# Editing a nanobody against a family 108 glycoside hydrolase

The target was a glycoside hydrolase family 108 protein from Paracoccaceae.

Target sequence, possibly a single domain: MPDQDKFVTCFKEVIGEEGDYVNDPRDPGGETKFGIAKRYNPNVDIKALTLEQAREIYRTKYWDPAQCDLLPLAAASVYFDAVVNMGQDTAVRLMQTALGETSDGVIGPRTRGAMRRRGKDPELIVNFQAERGIYYAGRGHFEIYGRGWLRRVIRGAMEAARIEADGEVAA

Starting nanobody, numbered sequentially along the chain: QVQLVESGGGLVQPGRSLRLSCAASGYTGNFFVMAWYRQAPGKQRELVASILFDGTTAYADSVKGRFTISRDNGKNTVYLQMNSLKPEDTAVYYCNVEGDDYWGQGTQVTVSS

Backbone model:
């Protein structure tokens, strides 16, 4: 699958979790659209922000630095979601644990190799989403955020399974 | 070694504002959860506000509408803007990241005439 198509697919899944334009003065981020907040993107005209512009921000800020292209579509979808939700360091550490690699947050040759070799294994997605769940459960803030976090993990796993089923049928 | 340094506390009159800052050092990645807690004398430490990497926030009912938490992911820094301060906001305010893992030393906020 072309890299552009893979990112666009995963971006659509992630943007569905982030919501539409909002400008609530009580929100710490200020104006927000497509999950892109004015306070963290001061040079962006949030109200005029197009989906295409948001897509490029997500590609350069999240997708490319986390090297999501190393993974096939289904695994990339859950991994990219974690990068956006939890940050790259946390997402990489959880992926490393799911791969059986040293969990140091560094995307080095061993991690890249493991991502390429094991990316199509359906158990990687299961293990990764389980590691996300374990991580969330261990946060002292789980009582506040846990329902939303677990729904996101479950919804992500269901979509990844759909992607895998589509790939098998289309062959 | 992760270190958290709070600043911005002080003595202020009711109705005034303060802005707390907490800078994290000794860690090269991003923190997922950053939070402010407070502890008044003789009471348990309580959550004031929390903020996730993606900007999602939660507040204690007693501070909603008056306090705003924010973060700068590039600097691993979390802030608490405290408006319309009341005597009951008097406490030591603690910075926290990753739940139970890392705590600052605290900064005193005293709201008194």
């Amino acid at each position: 699958m072309p890299d552009q198509d893979k990112f666009v697919t995963c971006f659509k899944e992630v943007i569905g979790e982030e919501g539409d334009y909002v400008n609530d003065p009580r929100d710490p981020g200020g104006e927000t659209k497509f999950g892109i907040a004015k306070r963290y993107n001061p040079n962006v005209d949030i109200k005029a922000l197009t989906l295409e512009q948001a897509r490029e921000i997500y590609r350069t800020k999240y997708w490319d630095p986390a090297q999501c292209d190393l993974l096939p579509l289904a695994a990339a979808s859950v991994y990219f979601d974690a990068v956006v939700n939890m940050g790259q360091d946390t997402a990489v550490r959880l992926m490393q644990t799911a791969l059986g690699e040293t969990s140091d947050g560094v995307i080095g040759p061993r991690t890249r190799g493991a991502m390429r070799r094991r990316g199509k294994d359906p158990e990687l997605i299961v293990n990764f989403q389980a590691e996300r769940g374990i991580y969330y459960a261990g946060r002292g803030h789980f009582e506040i955020y846990g329902r939303g976090w677990l729904r996101r993990v479950i919804r992500g796993a269901m979509e990844a399974a759909r992607i895998e089923a589509d790939g098998e049928v289309a062959a | 070694q992760v270190q958290l340094v709070e600043s911005g506390g002080g003595l202020v009159q009711p109705g005034r504002s303060l802005r707390l800052s907490c800078a994290a050092s000794g860690y090269t990645g991003n923190f997922f959860v950053m939070a402010w807690y407070r502890q008044a004398p003789g009471k348990q430490r309580e959550l004031v506000a929390s903020i996730l990497f993606d900007g999602t926030t939660a507040y204690a009912d007693s501070v909603k509408g008056r306090f705003t938490i924010s973060r700068d992911n590039g600097k691993n820094t979390v802030y608490l803007q405290m408006n319309s301060l009341k005597p009951e906001d008097t406490a030591v305010y603690y910075c926290n990241v990753e739940g139970d893992d890392y705590w600052g030393q605290g900064t005193q906020v005293t709201v008194s005439s």

All structures and effects on binding described here were computed predictions, not measurements.

## Val33→Phe and Thr56→Ile

The first mutant, Val33→Phe in CDR1 with Thr56→Ile in CDR2, was predicted to bind far better than the start and became the working design. Val33 had rested against the target's His141, whereas the larger phenylalanine lay against Arg139 and Gly140. Position 56 stayed against target Tyr145. The whole nanobody also shifted, bringing its Phe32 onto target Thr90 and breaking the hydrogen bond from its Tyr37 to target His141. A flat ring may suit the arginine and glycine surface, though neither edit was tested alone.

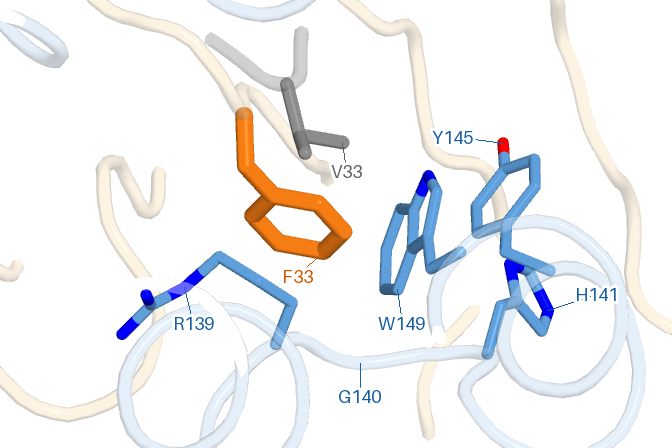
Val33→Phe near target Arg139, Gly140 and His141, with the old side chain gray, the new one orange and target residues blue. Each close-up shows one of several predicted models, with close polar atoms joined by dashes; some don't hold up in repeat predictions, and the text doesn't count them.

## Ile51→Val and Gly55→Phe

Combining Ile51→Val and Gly55→Phe in CDR2 had a strongly negative predicted effect. Ile51 had only grazed target Tyr145, as Gly55 had grazed target Pro28 and Tyr40. The mutant could not be placed reliably on the target. Replacing a flexible glycine with a bulky ring may have strained the loop or crowded the interface.

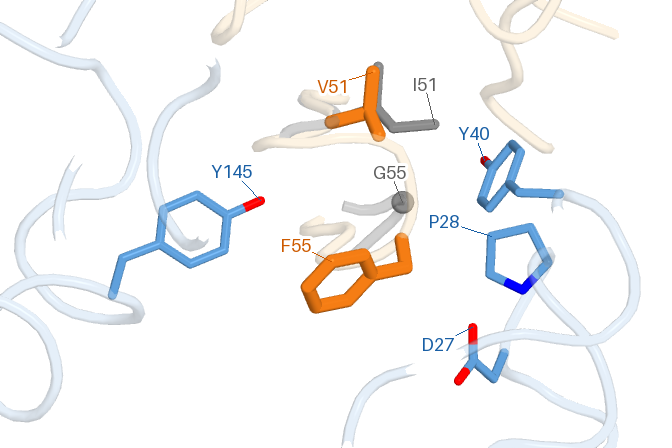
Gly55→Phe and Ile51→Val overlaid on the working design's pose, with target Pro28, Tyr40 and Tyr145.

## Asn30→Gly and Ile56→Ser

Asn30→Gly in CDR1 plus Ile56→Ser in CDR2 was expected to enhance affinity, and both edits joined the working design. Asn30 had brushed target Asp89 and Thr90, and glycine also came near Met86 and Gly87. Ser56 gave up most of the packing against target Tyr145, while the nanobody's Glu98 gained a hydrogen bond to target Thr90. Smaller residues perhaps let the loops settle more comfortably.

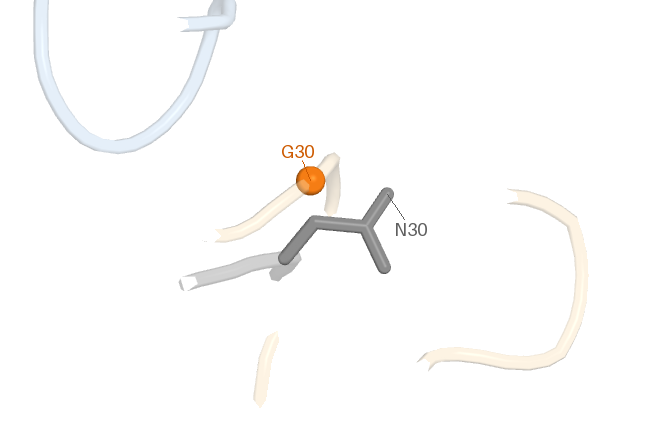
Asn30→Gly, with no target residue close enough to be drawn.

## Ile51→Leu and Phe53→Ser

The CDR2 mutant carrying Ile51→Leu and Phe53→Ser scored below the working design. Position 51 remained marginal to the interface. Phe53 had covered the target's Tyr62, Val84, Met86 and Gly87, but serine only skimmed Tyr40 and Asn85. A small polar side chain may be a poor match for that largely nonpolar patch, although Leu51 could share the blame.

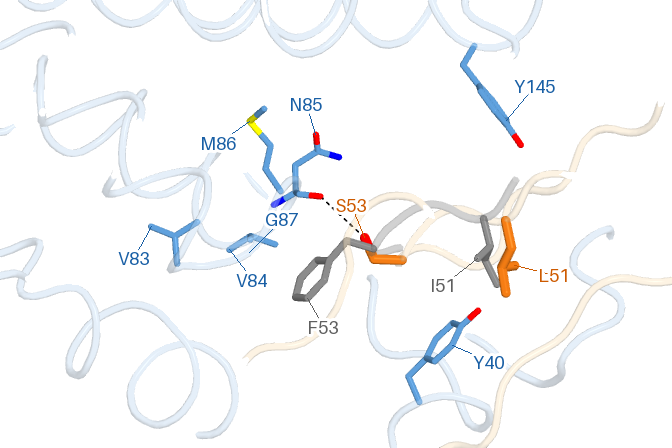
Phe53→Ser and Ile51→Leu, with target Tyr40, Val83 through Gly87, and Tyr145.

## Phe31→Ile and Phe33→Leu

Two CDR1 edits, Phe31→Ile and Phe33→Leu, were together expected to reduce affinity sharply. Position 31 lost its faint contact with target Met86. Leu33 hardly reached target Arg139 and no longer lay against Gly140. Since Phe33 had made the more substantial contacts, losing its ring seemed the likelier cause.

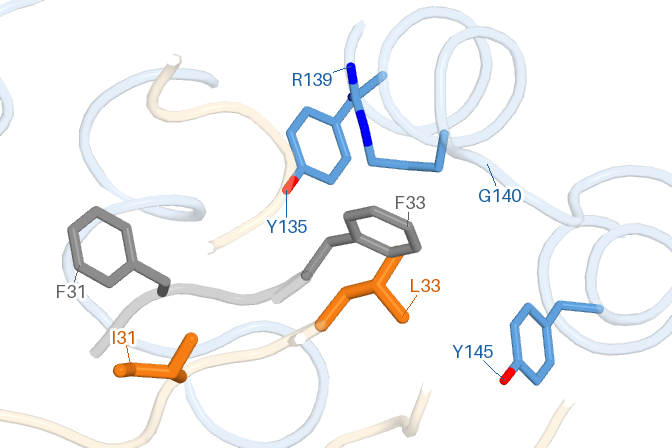
Phe33→Leu and Phe31→Ile, with target Tyr135, Arg139 and Gly140.

## Phe31→Met and Tyr59→Arg

Phe31→Met in CDR1 with Tyr59→Arg in CDR2 was predicted to be harmless but no better, so neither was kept. Met31 brushed target Met86, as phenylalanine had, and also Thr90. Arg59 retained a glancing contact with target His141. Both positions lay at the fringe of the interface, which may explain why they accepted these replacements.

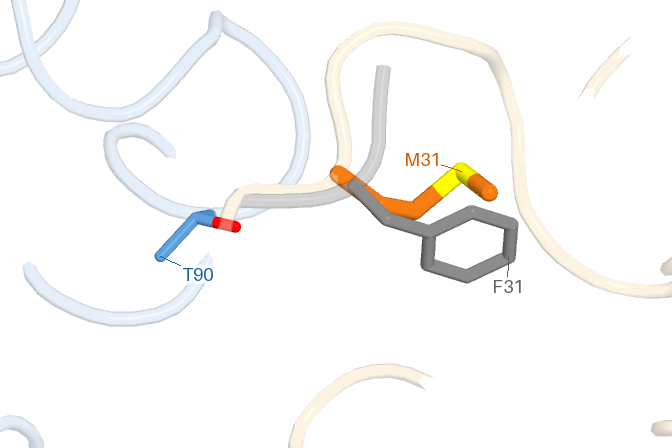
Phe31→Met beside target Thr90.

## Leu52→Asp and Glu98→Asn

With Leu52→Asp in CDR2 and Glu98→Asn in CDR3, the nanobody was predicted to bind far worse. Leu52 had nestled against target Tyr145 and Trp149, and Glu98 had made hydrogen bonds to target Thr90 and Tyr135, plus a backbone hydrogen bond with Arg139. No dependable binding arrangement emerged for the mutant. Either edit could have been responsible: aspartate would put a charge against aromatic rings, and asparagine lacks glutamate's reach and charge.

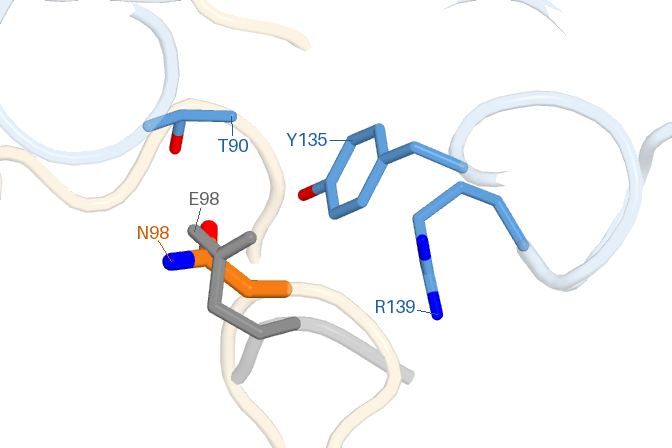
Glu98→Asn superimposed on the working design's pose, with target Thr90, Tyr135 and Arg139.

## Phe53→Gly and Ser56→Met

The predicted effect of Phe53→Gly with Ser56→Met was negative. Met56 restored packing against target Tyr145, but Gly53 made no lasting contact, and the nanobody's Glu98 lost its hydrogen bond to target Thr90. Removing the side chain at 53 may have loosened CDR2 more than methionine could make up for.

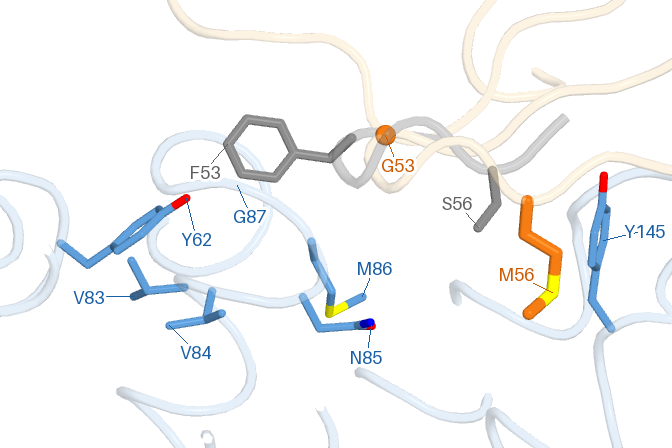
Phe53→Gly and Ser56→Met, with target Tyr62, Met86 and Tyr145.

## Phe53→Val and Asp100→Val

Pairing Phe53→Val with Asp100→Val in CDR3 left predicted binding about the same, and the working design stood. Val53 only grazed target Asn85, and position 100 lost a slight contact with target Arg139. Meanwhile, the nanobody's framework residue Asn73 gained packing and a hydrogen bond with target Tyr40, possibly offsetting the missing ring.

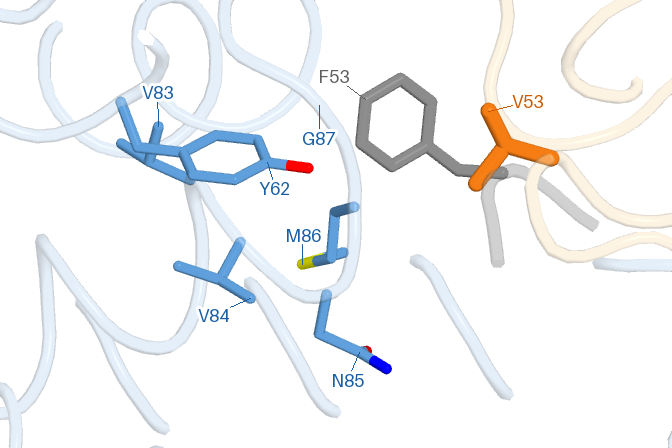
Phe53→Val, with target Tyr62 and Val83 through Gly87.

## Phe33→Leu and Phe53→His

The mutant with Phe33→Leu and Phe53→His scored far below the working design. The two rings had rested on separate target patches, around Arg139 and Met86, and after the edits the nanobody's placement was uncertain. Leu33 had now appeared in two heavy predicted losses, suggesting a need for an aromatic ring there, though a contribution from His53 could not be excluded.

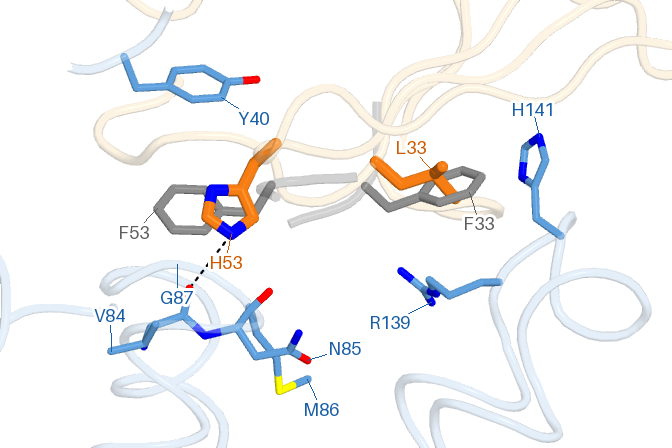
Phe53→His and Phe33→Leu, with target Tyr40, Met86, Arg139 and His141.

## Gly30→Met and Phe32→Leu

Gly30→Met together with Phe32→Leu, both in CDR1, was predicted to be very harmful. Gly30 had made only light contacts, but Phe32 had sat among the target's Asn85, Met86, Thr90, Tyr135, Tyr136 and Trp149. The mutant gave no trustworthy model of the complex. Leucine may have underfilled this aromatic pocket, or methionine may have disturbed the loop.

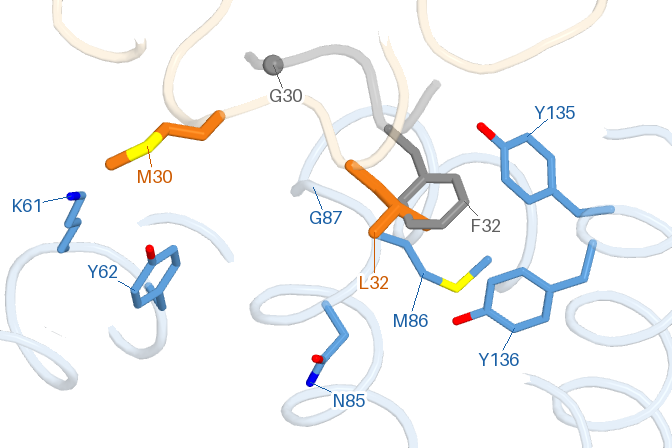
Phe32→Leu and Gly30→Met, with target Tyr62, Met86, Tyr135 and Tyr136.

## Ser50→Asp and Tyr59→Leu

The CDR2 pair Ser50→Asp and Tyr59→Leu was expected to reduce affinity greatly. Ser50 had hydrogen-bonded to target His141 and Tyr145, but aspartate kept only the His141 bond, and Leu59 had no consistent contact. The nanobody's Phe33 and Leu47 also came off target Gly140, and its Ala58 off target Ile144. A larger, charged residue at 50 plausibly disrupted this closely fitted region.

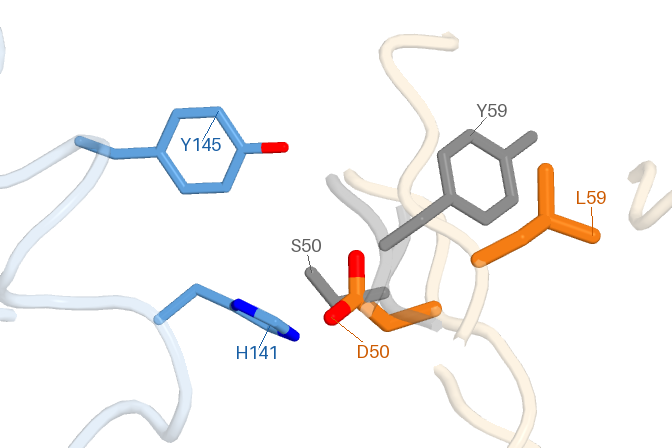
Ser50→Asp and Tyr59→Leu, with target His141 and Tyr145.

## Phe33→Tyr and Phe53→Gln

Phe33→Tyr with Phe53→Gln scored about level with the working design and was not carried forward. Tyr33 preserved the packing against target Arg139 and Gly140 and added a hydrogen bond to the Gly140 backbone. Gln53 exchanged phenylalanine's packing for a hydrogen bond to the backbone of target Gly87.

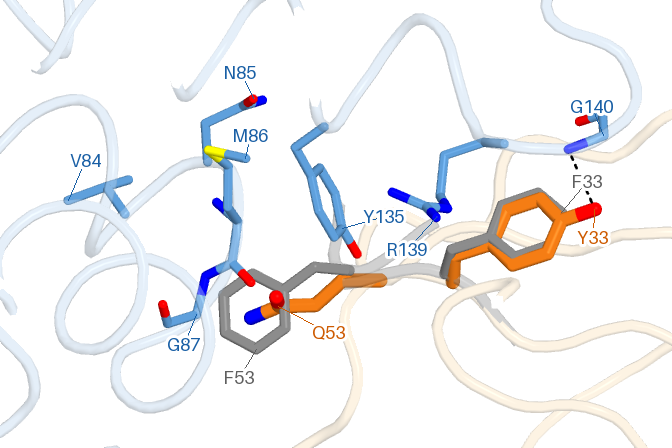
Phe53→Gln and Phe33→Tyr, with target Gly87, Arg139 and Gly140.

## Phe33→Tyr

On its own, Phe33→Tyr was predicted to be neutral, so phenylalanine stayed. Tyrosine again kept the ring contacts and bonded to the backbone of target Gly140. That bond may only have repaid the cost of taking a hydroxyl out of water. The result also implied that Gln53 had been roughly neutral in the previous mutant.

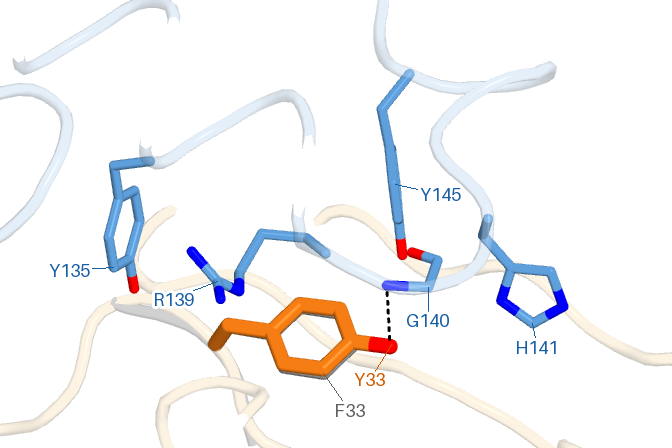
Phe33→Tyr, with target Tyr135, Arg139, Gly140 and His141.

## Phe53→Leu

Phe53→Leu alone was predicted to be helpful and entered the working design. In place of the ring's firm packing, leucine made light contacts with target Tyr40, Asn85, Met86 and Gly87, while the nanobody's Asn73 settled against target Tyr40. The contacts did not readily explain the gain, since Asn73 had done the same in the neutral Val53 and Gln53 mutants.

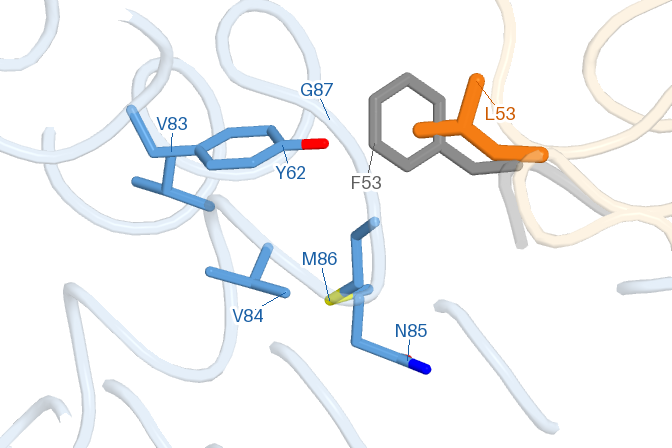
Phe53→Leu, with target Tyr62 and Val83 through Gly87.

## Ala58→Val

The single CDR2 edit Ala58→Val had a large negative predicted effect. Alanine had fitted against target His141, Ile144 and Tyr145, with a backbone hydrogen bond to Tyr145. Valine retained only the His141 contact. Its branched side chain was probably too big to allow the close approach that the bond required.

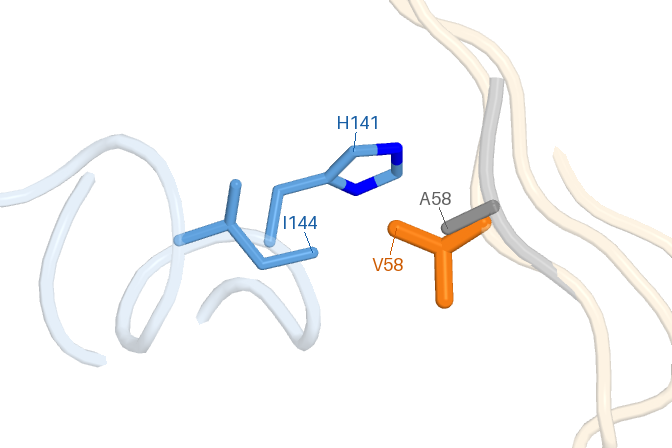
Ala58→Val, with the earlier nanobody overlaid on the new pose, beside target His141 and Ile144.

## The final design

The best design carried Asn30→Gly, Val33→Phe, Phe53→Leu and Thr56→Ser. It was predicted to bind far better than the start, with a confidently modelled interface.

Final sequence: QVQLVESGGGLVQPGRSLRLSCAASGYTGGFFFMAWYRQAPGKQRELVASILLDGSTAYADSVKGRFTISRDNGKNTVYLQMNSLKPEDTAVYYCNVEGDDYWGQGTQVTVSS

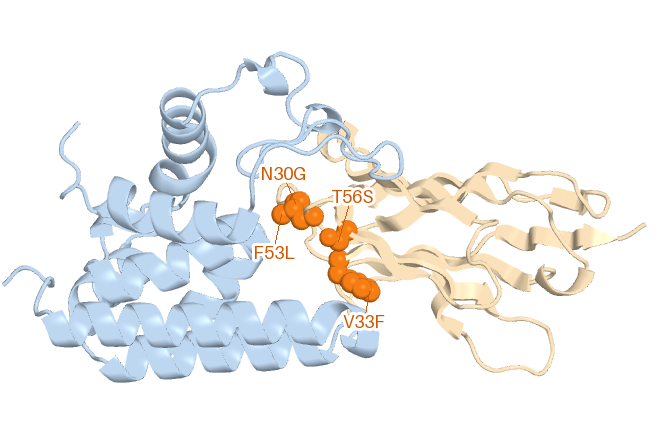
The whole final complex, with the target pale blue, the nanobody pale orange and side chains that differ from the start as orange spheres.

## What this target wants from a binder

The predictions favored aromatic rings in CDR1: Phe32 in the pocket lined by target Met86, Tyr135, Tyr136 and Trp149, and phenylalanine or tyrosine at 33 against target Arg139 and Gly140. Around target Tyr145, they favored a close-fitting CDR2, with a small hydrogen-bonding Ser50, a nonpolar Leu52 and a compact Ala58. Polar links came from the nanobody's Glu98 to target Tyr135 and Arg139, and from its unedited Tyr27 to target Asp89 and Arg93. At the nanobody's edges, the preferred combination was leucine at 53 with small residues at 30 and 56.

The clearest thing to avoid was extra bulk at nanobody position 58, where valine alone caused a large predicted loss. Paired edits also argued, less directly, against leucine at 32 or 33, aspartate at 50 or 52, serine or glycine at 53, a large ring at 55 and asparagine at 98.